Q: The target is the probable 3-mercaptopyruvate sulfurtransferase (tum1) of Schizosaccharomyces pombe.

Target sequence: MFSVGKKISFILPIKGVLQKLKDNAQKTVLLDATWYLPTDTKNGKKEYLESRLPGAQYFDIDEAKDHKNPLPHMLPPADEFASYVGKLGIDRNTNVIIYDRKGFFSSPRVFWTFKVFGHEHVFLFPNAFNAWKTEGLELETGEPRTPKPVVYEGAKLNKDLVASFDDIVKVIESPDAAGVHIVDARAHERFLGNVPESRPGLASGHIPTSINIPFTETTAAGITAPKPEEDLEKVFSSHGLTDKSVPIITSCGSGVTASVLFAALKECGFKDVRVYDESWSGYGKRANEDSSLLATGP

Starting minibinder: DKYVRIRISGVDPELLRKFAEEVIRIAEKYGVKVEIYVDGDTIEITLRGLSEDTAEWLIFELRWLAYELGIKVEVEFRKE

Backbone model:
């Protein structure tokens, strides 16, 4: 039995966060997933070590990755994910609430990572530091709390949440038969092919058939939170995304901002959303060597 | 009085125009006053009428925009 329009939100306001933190029946872990561009003067781990939400553990996107893959931010193997989060005190039954200092920037990537490995009790807390301060609550400073390591069992990659290069090729070879929308979270000028890519060997442009929704169209001012659901639906419908049963694959430069679109689409009730983890970092190399894989312009 | 100042030089004029247009669009969204000064191949954009919190949000968004366009920018936040 289902109810049309009824959904359970994974995006928590501070009241919901505090309620889960008080719940003695189920362990809750806060994760600080703050991440900045390498060219940024800020460092997320350094900021975490200075202050954090009380008891928060740090999830390092640049550490929890496939170290054997030269592409940036690729999902780790399931056993390495399990080992990583187990050291943070997270088991299969732990409520995981994820925030980042910007609000709604890097935390969706970590949210998606947990979902990919079958973690059901995972939530996003946008605008966390401002909400915490407004509630009159104190941050934790000094030495971070040391979690008691646990065994994480049953991590298994859910293929329904991840798209491969082969999945992309199937869509572009038969777009009408595939019935899949590819959505590019990158800035419009990168999508058009009007600016060079910063990494050598990447073509400038986009995946044929894809549409461009720069991820900032889905966020509140300052990238602090997602837009309200009503506004998100207007954003998606203005780009032709109205049928919530149609499969969607999100892409970007390296999979971080594609996960912002993933979370926004899921909040609006889109049923089948996958992230193309390689994104342009992998695809752009192939498109540089094979022009049939490349589109430019509108 | 508080302002954010962005300085850019040595960038292709077409790309610089597109960056400036995007900065103006962002500023209008936040109700922030924009002053643009052009001297040769250098553009200086000053954003005024903002709080410290708004400045932090704008600086992050502007650095992201610059990164996406492959532009190096100098960004400063000042109180007068």
């Amino acid at each position: 039995m289902f109810s049309v329009g009824k959904k359970i939100s994974f995006i928590l306001p501070i009241k919901g966060v505090l309620q889960k933190l008080k719940d003695n029946a189920q362990k809750t872990v806060l994760l600080d997933a703050t991440w900045y561009l390498p060219t940024d003067t800020k460092n997320g781990k350094k900021e975490y070590l200075e202050s954090r939400l009380p008891g928060a553990q740090y999830f390092d996107i640049d550490e929890a990755k496939d170290h054997k893959n030269p592409l940036p931010h690729m999902l780790p193997p399931a056993d390495e994910f399990a080992s990583y989060v187990g050291k943070l005190g997270i088991d299969r039954n732990t409520n995981v609430i994820i925030y980042d200092r910007k609000g709604f920037f890097s935390s969706p990537r970590v949210f998606w990572t947990f979902k990919v490995f079958g973690h059901e009790h995972v939530f996003l807390f946008p605008n966390a530091f401002n909400a915490w301060k407004t509630e009159g609550l104190e941050l934790e400073t000094g030495e971070p709390r040391t979690p008691k390591p646990v065994v994480y069992e049953g991590a298994k990659l859910n293929k329904d949440l991840v798209a491969s290069f082969d999945d992309i090729v199937k869509v572009i070879e038969s777009p009408d038969a595939a019935g899949v929308h590819i959505v590019d979270a990158r800035a419009h000028e990168r999508f058009l092919g009007n600016v060079p890519e910063s990494r050598p060997g990447l073509a400038s442009g986009h995946i044929p058939t894809s549409i461009n929704i720069p991820f900032t169209e889905t966020t509140a001012a300052g990238i602090t939170a997602p837009k309200p659901e009503e506004d998100l639906e207007k954003v998606f419908s203005s780009h032709g995304l109205t049928d919530k049963s149609v499969p969607i694959i999100t892409s970007c430069g390296s999979g971080v901002t594609a996960s912002v679109l993933f979370a926004a689409l899921k909040e609006c009730g889109f049923k089948d959303v996958r992230v193309y983890d390689e994104s342009w970092s992998g695809y752009g190399k192939r498109a540089n060597e094979d022009s049939s894989l490349l589109a430019t312009g509108p | 009085d508080k302002y954010v100042r962005i300085r850019i030089s040595g960038v292709d004029p077409e790309l610089l125009r597109k960056f400036a247009e995007e900065v103006i669009r962002i500023a209008e969204k936040y109700g922030v006053k924009v002053e643009i000064y052009v001297d040769g191949d250098t553009i200086e954009i000053t954003l005024r009428g903002l709080s410290e919190d708004t400045a932090e949000w704008l600086i992050f968004e502007l650095r992201w925009l610059a990164y996406e366009l492959g532009i190096k920018v100098e960004v400063e936040f000042r109180k007068e």

A: Every structure and every effect on binding discussed here is a computational prediction, not a measurement.

Q: Trial 1 makes two mutations in the binder, E22M in helix 1 and Y67W in helix 2. What happens?

A: Predicted binding is essentially unchanged. One mutation removes a negative charge and the other enlarges an aromatic ring, but neither the starting design nor this variant can be placed reliably on the target, so there are no contacts to compare. The starting design remains the reference, the best design so far, on which the next trial builds.

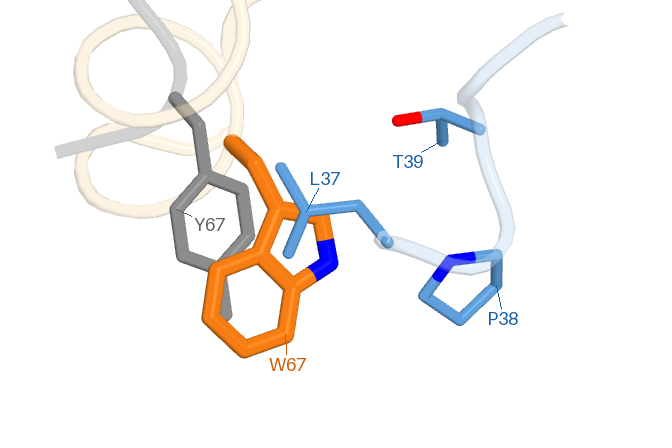
Y67W is shown near the target's Leu37, Pro38 and Thr39, with the old side chain gray, the new one orange and target residues blue. Each close-up shows one of several predicted models, with close polar atoms joined by dashes; the text follows the consensus of the predictions, so the two can differ.

Q: Trial 2 reverses the charge at binder position 22 with E22R. How does that fare?

A: It is predicted to weaken binding. The binder's placement is uncertain with either glutamate or arginine, so no contact explains the loss. Glu22 stays.

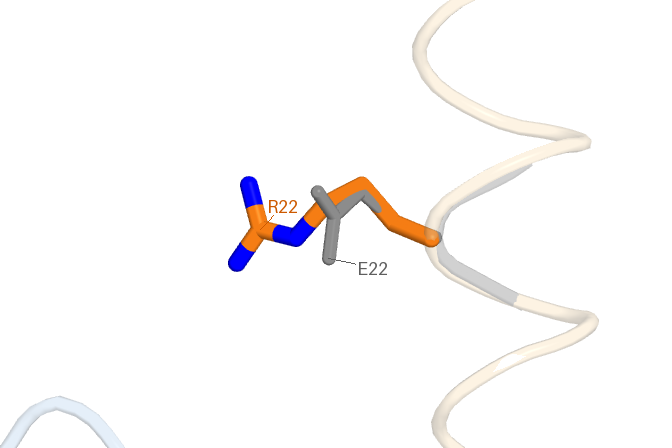
E22R is shown with the old binder laid onto the new pose and no target residue close enough to draw.

Q: What about trial 3, with K18Y in helix 1 and F60H and W64M in helix 2?

A: This variant is expected to be a weaker binder. It gives up a positive charge on helix 1 and some aromatic surface on helix 2, but it still has no dependable pose, and the blame cannot be assigned. None of the mutations is kept.

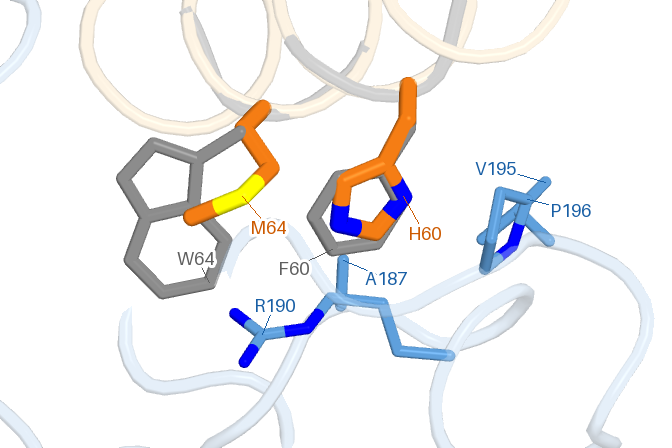
F60H and W64M are shown with the target's Ala187, Arg190, Val195 and Pro196, the old binder laid onto the new pose.

Q: Trial 4 combines V32I in a loop, F60Y and E61Y in helix 2, and V75I in strand 4. What is the result?

A: The modelled interface improves greatly, and the binder now settles into a defined position. Its Tyr60 forms a hydrogen bond to the backbone of the target's Trp35 and rests against Tyr36, Phe105 and Ile223, a largely hydrophobic group of loop residues that suits an aromatic ring. The binder's Tyr61, replacing a charged glutamate, lies against Thr216 in a target helix.

Ile32 and Ile75 make no consistent contact with the target. That makes the helix 2 mutations the likelier cause, though none is tested alone. All four enter the new reference.

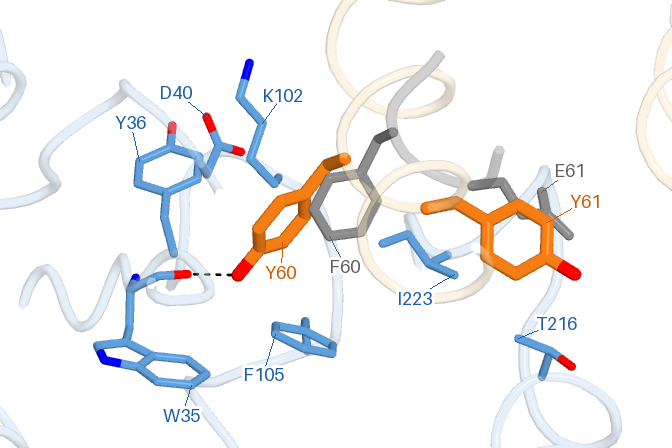
F60Y and E61Y are shown among the target's Trp35, Tyr36, Phe105, Thr216 and Ile223.

Q: Trial 5 is the single mutation W57T, also in helix 2. What does it do?

A: It is predicted to weaken binding. The binder's Trp57 spreads its ring over the target's Ala221, Gly222 and Thr224, whereas threonine reaches only Thr224. Alanine and glycine leave the backbone accessible, and a broad, flat side chain probably covers such a surface better than a short one. A new contact between the binder's Trp64 and the target's Arg186 does not make up the difference, so Trp57 is retained.

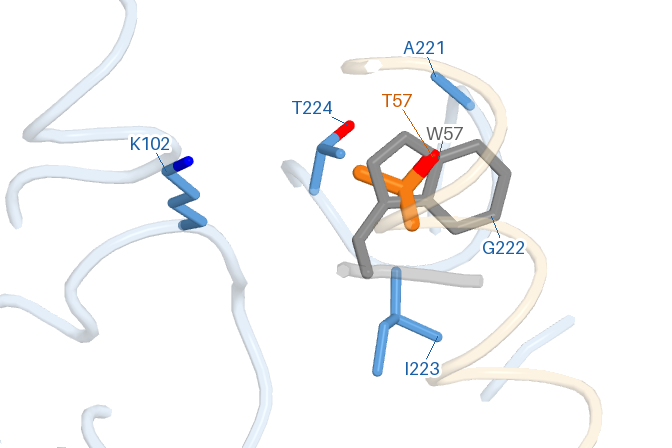
W57T is shown beside the target's Ala221, Gly222, Ile223 and Thr224.

Q: In trial 6, K18Y appears with W64F and L65V in helix 2. How does it compare?

A: The modelled interface deteriorates sharply, and the binder no longer has a reliable placement. In the reference, its Lys18 forms a salt bridge with the target's Glu189, and its Trp64 nestles among Leu37, Phe105, Ala187, Phe215 and Thr216. Tyrosine cannot supply that charge pairing, and phenylalanine may fill the hydrophobic site less fully. The binder's Leu65 has no persistent target contact, but valine, branched close to the backbone, tends to suit helices less well. Any of these could contribute, and all three are discarded.

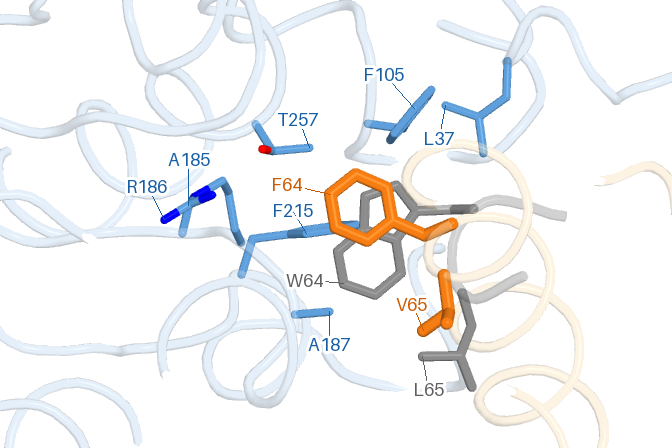
W64F and L65V are shown with the target's Leu37, Phe105, Ala187 and Phe215.

Q: Trial 7 makes V11I in a loop, L15M in helix 1 and Y60F, which restores the original residue there. What follows?

A: The result is expected to be a stronger binder, and it becomes the reference. Without the hydroxyl, the binder's Phe60 loses the hydrogen bond to the target's Trp35, but it keeps Tyr36, Phe105 and Ile223 and adds contact with Lys102. Met15 touches the target's Glu189 and Val195 just as leucine does, and position 11 stays off the interface.

Elsewhere, the binder's Glu56 loses a salt bridge to the target's Lys102, and Trp64 loses contact with the target's Phe105. The contacts therefore do not readily explain the gain, though they suggest that the ring at position 60 matters more than the hydrogen bond.

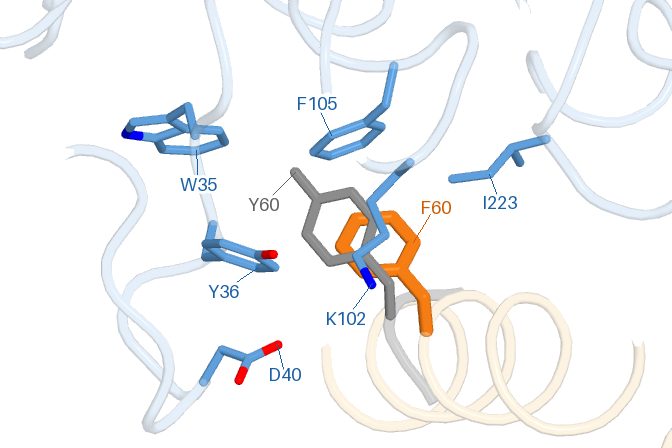
Y60F is shown among the target's Trp35, Tyr36, Lys102, Phe105 and Ile223.

Q: Trial 8 brings leucine back with M15L, alongside D39E in strand 2 and D41G in a loop. What is the effect?

A: The modelled interface holds about level, so the reference stands. Either side chain at position 15 meets the target's Glu189 and Val195, while binder positions 39 and 41 have no lasting target contact. The binder's Tyr67 and Glu68 pick up the target's Pro38 and Arg186 respectively, and its Trp57 lets go of Thr224. Leucine and methionine look broadly interchangeable here.

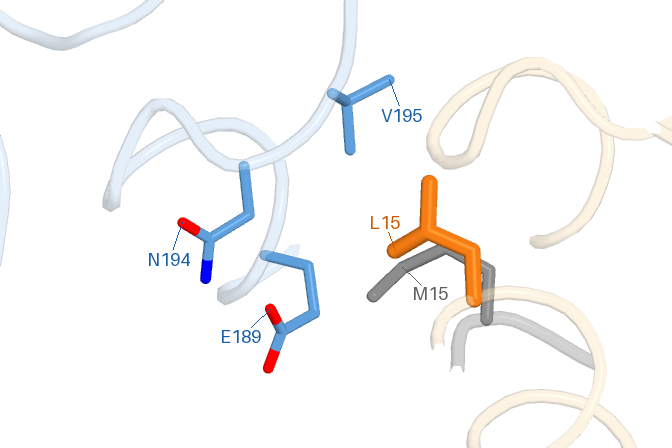
M15L is shown next to the target's Glu189, Asn194 and Val195.

Q: And trial 9, with G40N in a loop and L69M in helix 2?

A: Predicted binding hardly moves, and neither mutation is adopted. The binder's Leu69 leans on the target's Glu189, while methionine only grazes Glu189 and Val195. Binder position 40 stays out of regular contact. The binder's Trp64 gains the target's Arg186, but its Met15 loses Val195 and its Trp57 loses Thr224, shifts that may be minor or may offset one another.

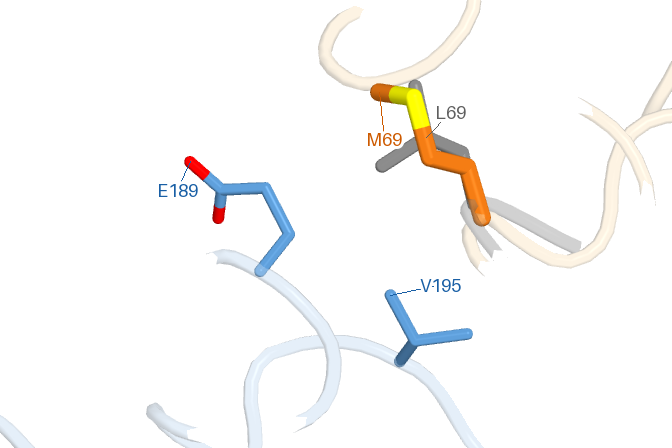
L69M is shown with the target's Glu189 and Val195.

Q: Trial 10 replaces three aspartates, through D12N and D41G in loops and D53Y in helix 2. How does it turn out?

A: The combination is predicted to strengthen binding slightly. The binder's Asp53 only brushes the target's Asn130, whereas Tyr53 lies against both Asn127 and Asn130 and forms a hydrogen bond to Asn127. Tyrosine fits such a polar, uncharged patch because it offers a long reach, a flat face and a hydroxyl. The binder's Tyr61 also extends its contact to the target's Gly222 and Ile223.

Position 12 skims the target's Asn194 before and after, and position 41 remains outside the interface. D53Y is thus the plausible contributor, although it is not isolated. All three mutations pass into the reference.

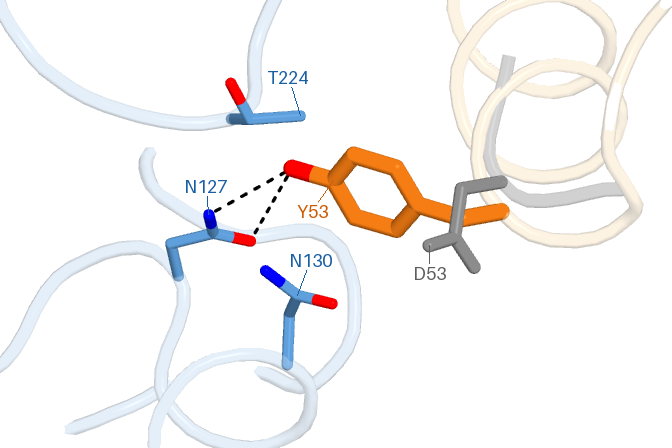
D53Y is shown near the target's Asn127, Asn130 and Thr224.

Q: Trial 11 pairs I11M in a loop with T42K in strand 3. What comes of it?

A: This design is expected to bind about as well as the reference, and it is set aside. Neither position holds a contact with the target before or after, which is consistent with the neutral result.

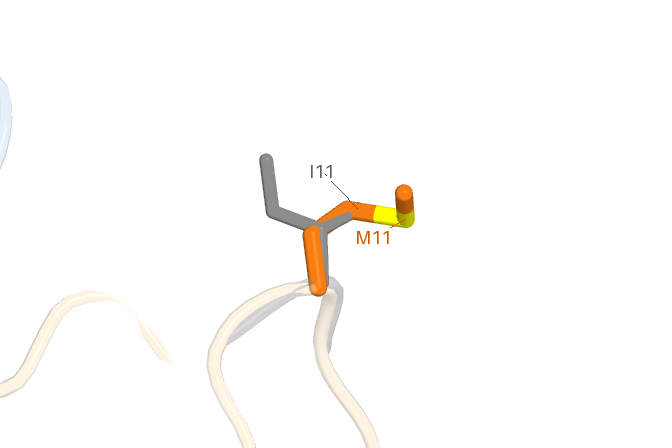
I11M is shown with no target residue near enough to draw.

Q: What if G40N and T42K come together, as in trial 12?

A: The modelled interface neither improves nor deteriorates appreciably, and the reference is unchanged. The mutated residues do not engage the target, yet contacts shift elsewhere. The binder's Glu56 gains salt bridges with the target's Lys42 and Lys102, and its Arg63 meets the target's Asp40. Meanwhile, its Tyr53 stops packing against Asn127, and its Tyr61 leaves Gly222 and Ile223. Added salt bridges need not mean stronger predicted binding.

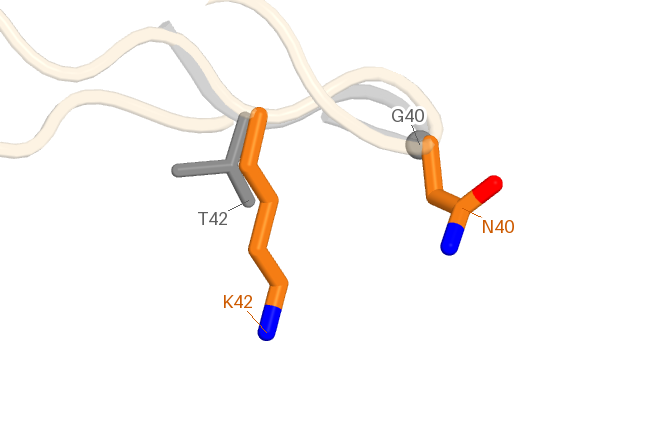
G40N and T42K are shown without target residues, as none is close enough to draw.

Q: Trial 13 exchanges one aromatic residue for another in helix 2, with W64Y alone. How does it do?

A: Predicted binding stays much the same. Like tryptophan, the binder's Tyr64 contacts the target's Leu37, Phe105, Phe215 and Thr216, though it trades Ala187 for Ile223. The binder's Glu68 gains packing against Arg190, while its Tyr53 loses packing against Asn127. The site apparently accepts either large ring, which cautions against blaming trial 6 on the loss of tryptophan alone. The reference keeps Trp64.

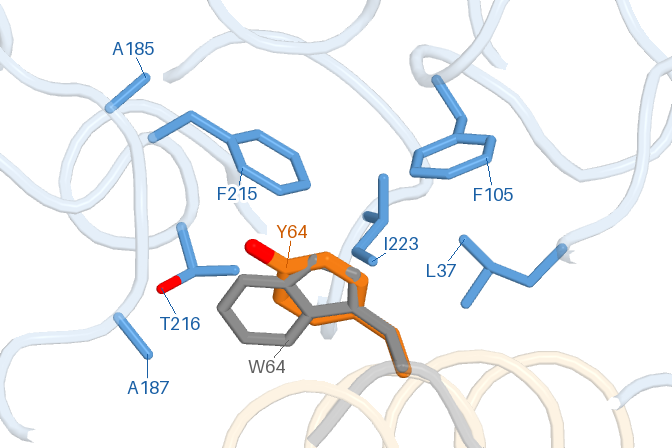
W64Y is shown among the target's Leu37, Phe105, Ala187, Phe215, Thr216 and Ile223.

Q: Trial 14 makes I11V in a loop and T46V in strand 3. What is the outcome?

A: The pair is predicted to weaken binding and is not kept. Neither position is in steady contact with the target. The binder's Tyr61 loses the target's Gly222 and Ile223, but it does so in trial 12 without a net cost, so the contacts leave this result unexplained.

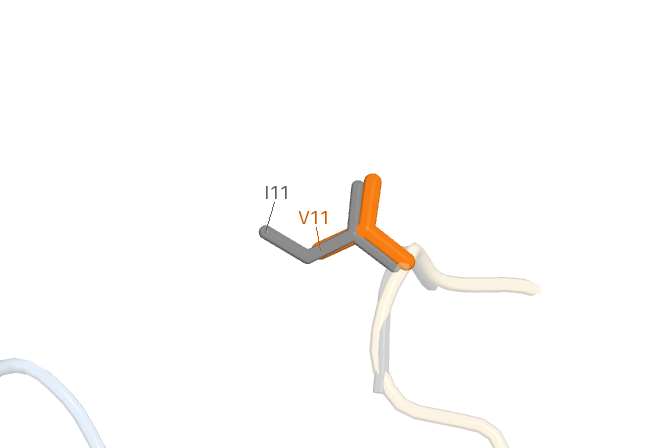
I11V is shown with no target residue within drawing range.

Q: Which design is best overall?

A: It is the one from trial 10, which has a confidently modelled interface and is expected to be a far stronger binder than the start. It carries V11I, D12N, L15M, V32I, D41G, D53Y, E61Y and V75I.

Final sequence: DKYVRIRISGINPEMLRKFAEEVIRIAEKYGIKVEIYVDGGTIEITLRGLSEYTAEWLIFYLRWLAYELGIKVEIEFRKE

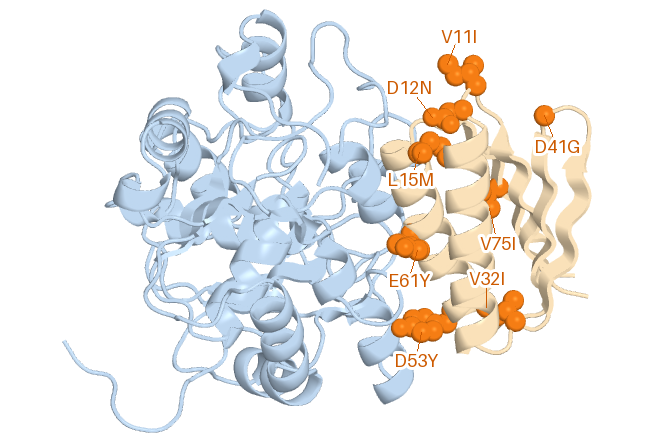
The final complex is shown with the target pale blue, the binder pale orange and side chains that differ from the start as orange spheres.

Q: So what does this target want from a binder?

A: The predictions favor an aromatic face on binder helix 2. That means a broad ring at 57 over the target's Ala221, Gly222 and Thr224, phenylalanine or tyrosine at 60 against Tyr36, Phe105 and Ile223, and tryptophan or tyrosine at 64 among Leu37, Phe105 and Phe215. Tyrosines at 53 and 61 extend this face, though each arrives with other mutations.

Polar contacts surround it. The binder's Lys18 and Glu68 pair with the target's Glu189 and Arg190 respectively, and its Tyr67 forms a hydrogen bond to Ser198, although none of these is tested in isolation. Leucine or methionine serves at binder positions 15 and 69.

The predictions argue against shrinking Trp57 to a small residue such as threonine, against combining K18Y, W64F and L65V, and against assuming that mutations outside the interface, such as I11V with T46V, are harmless.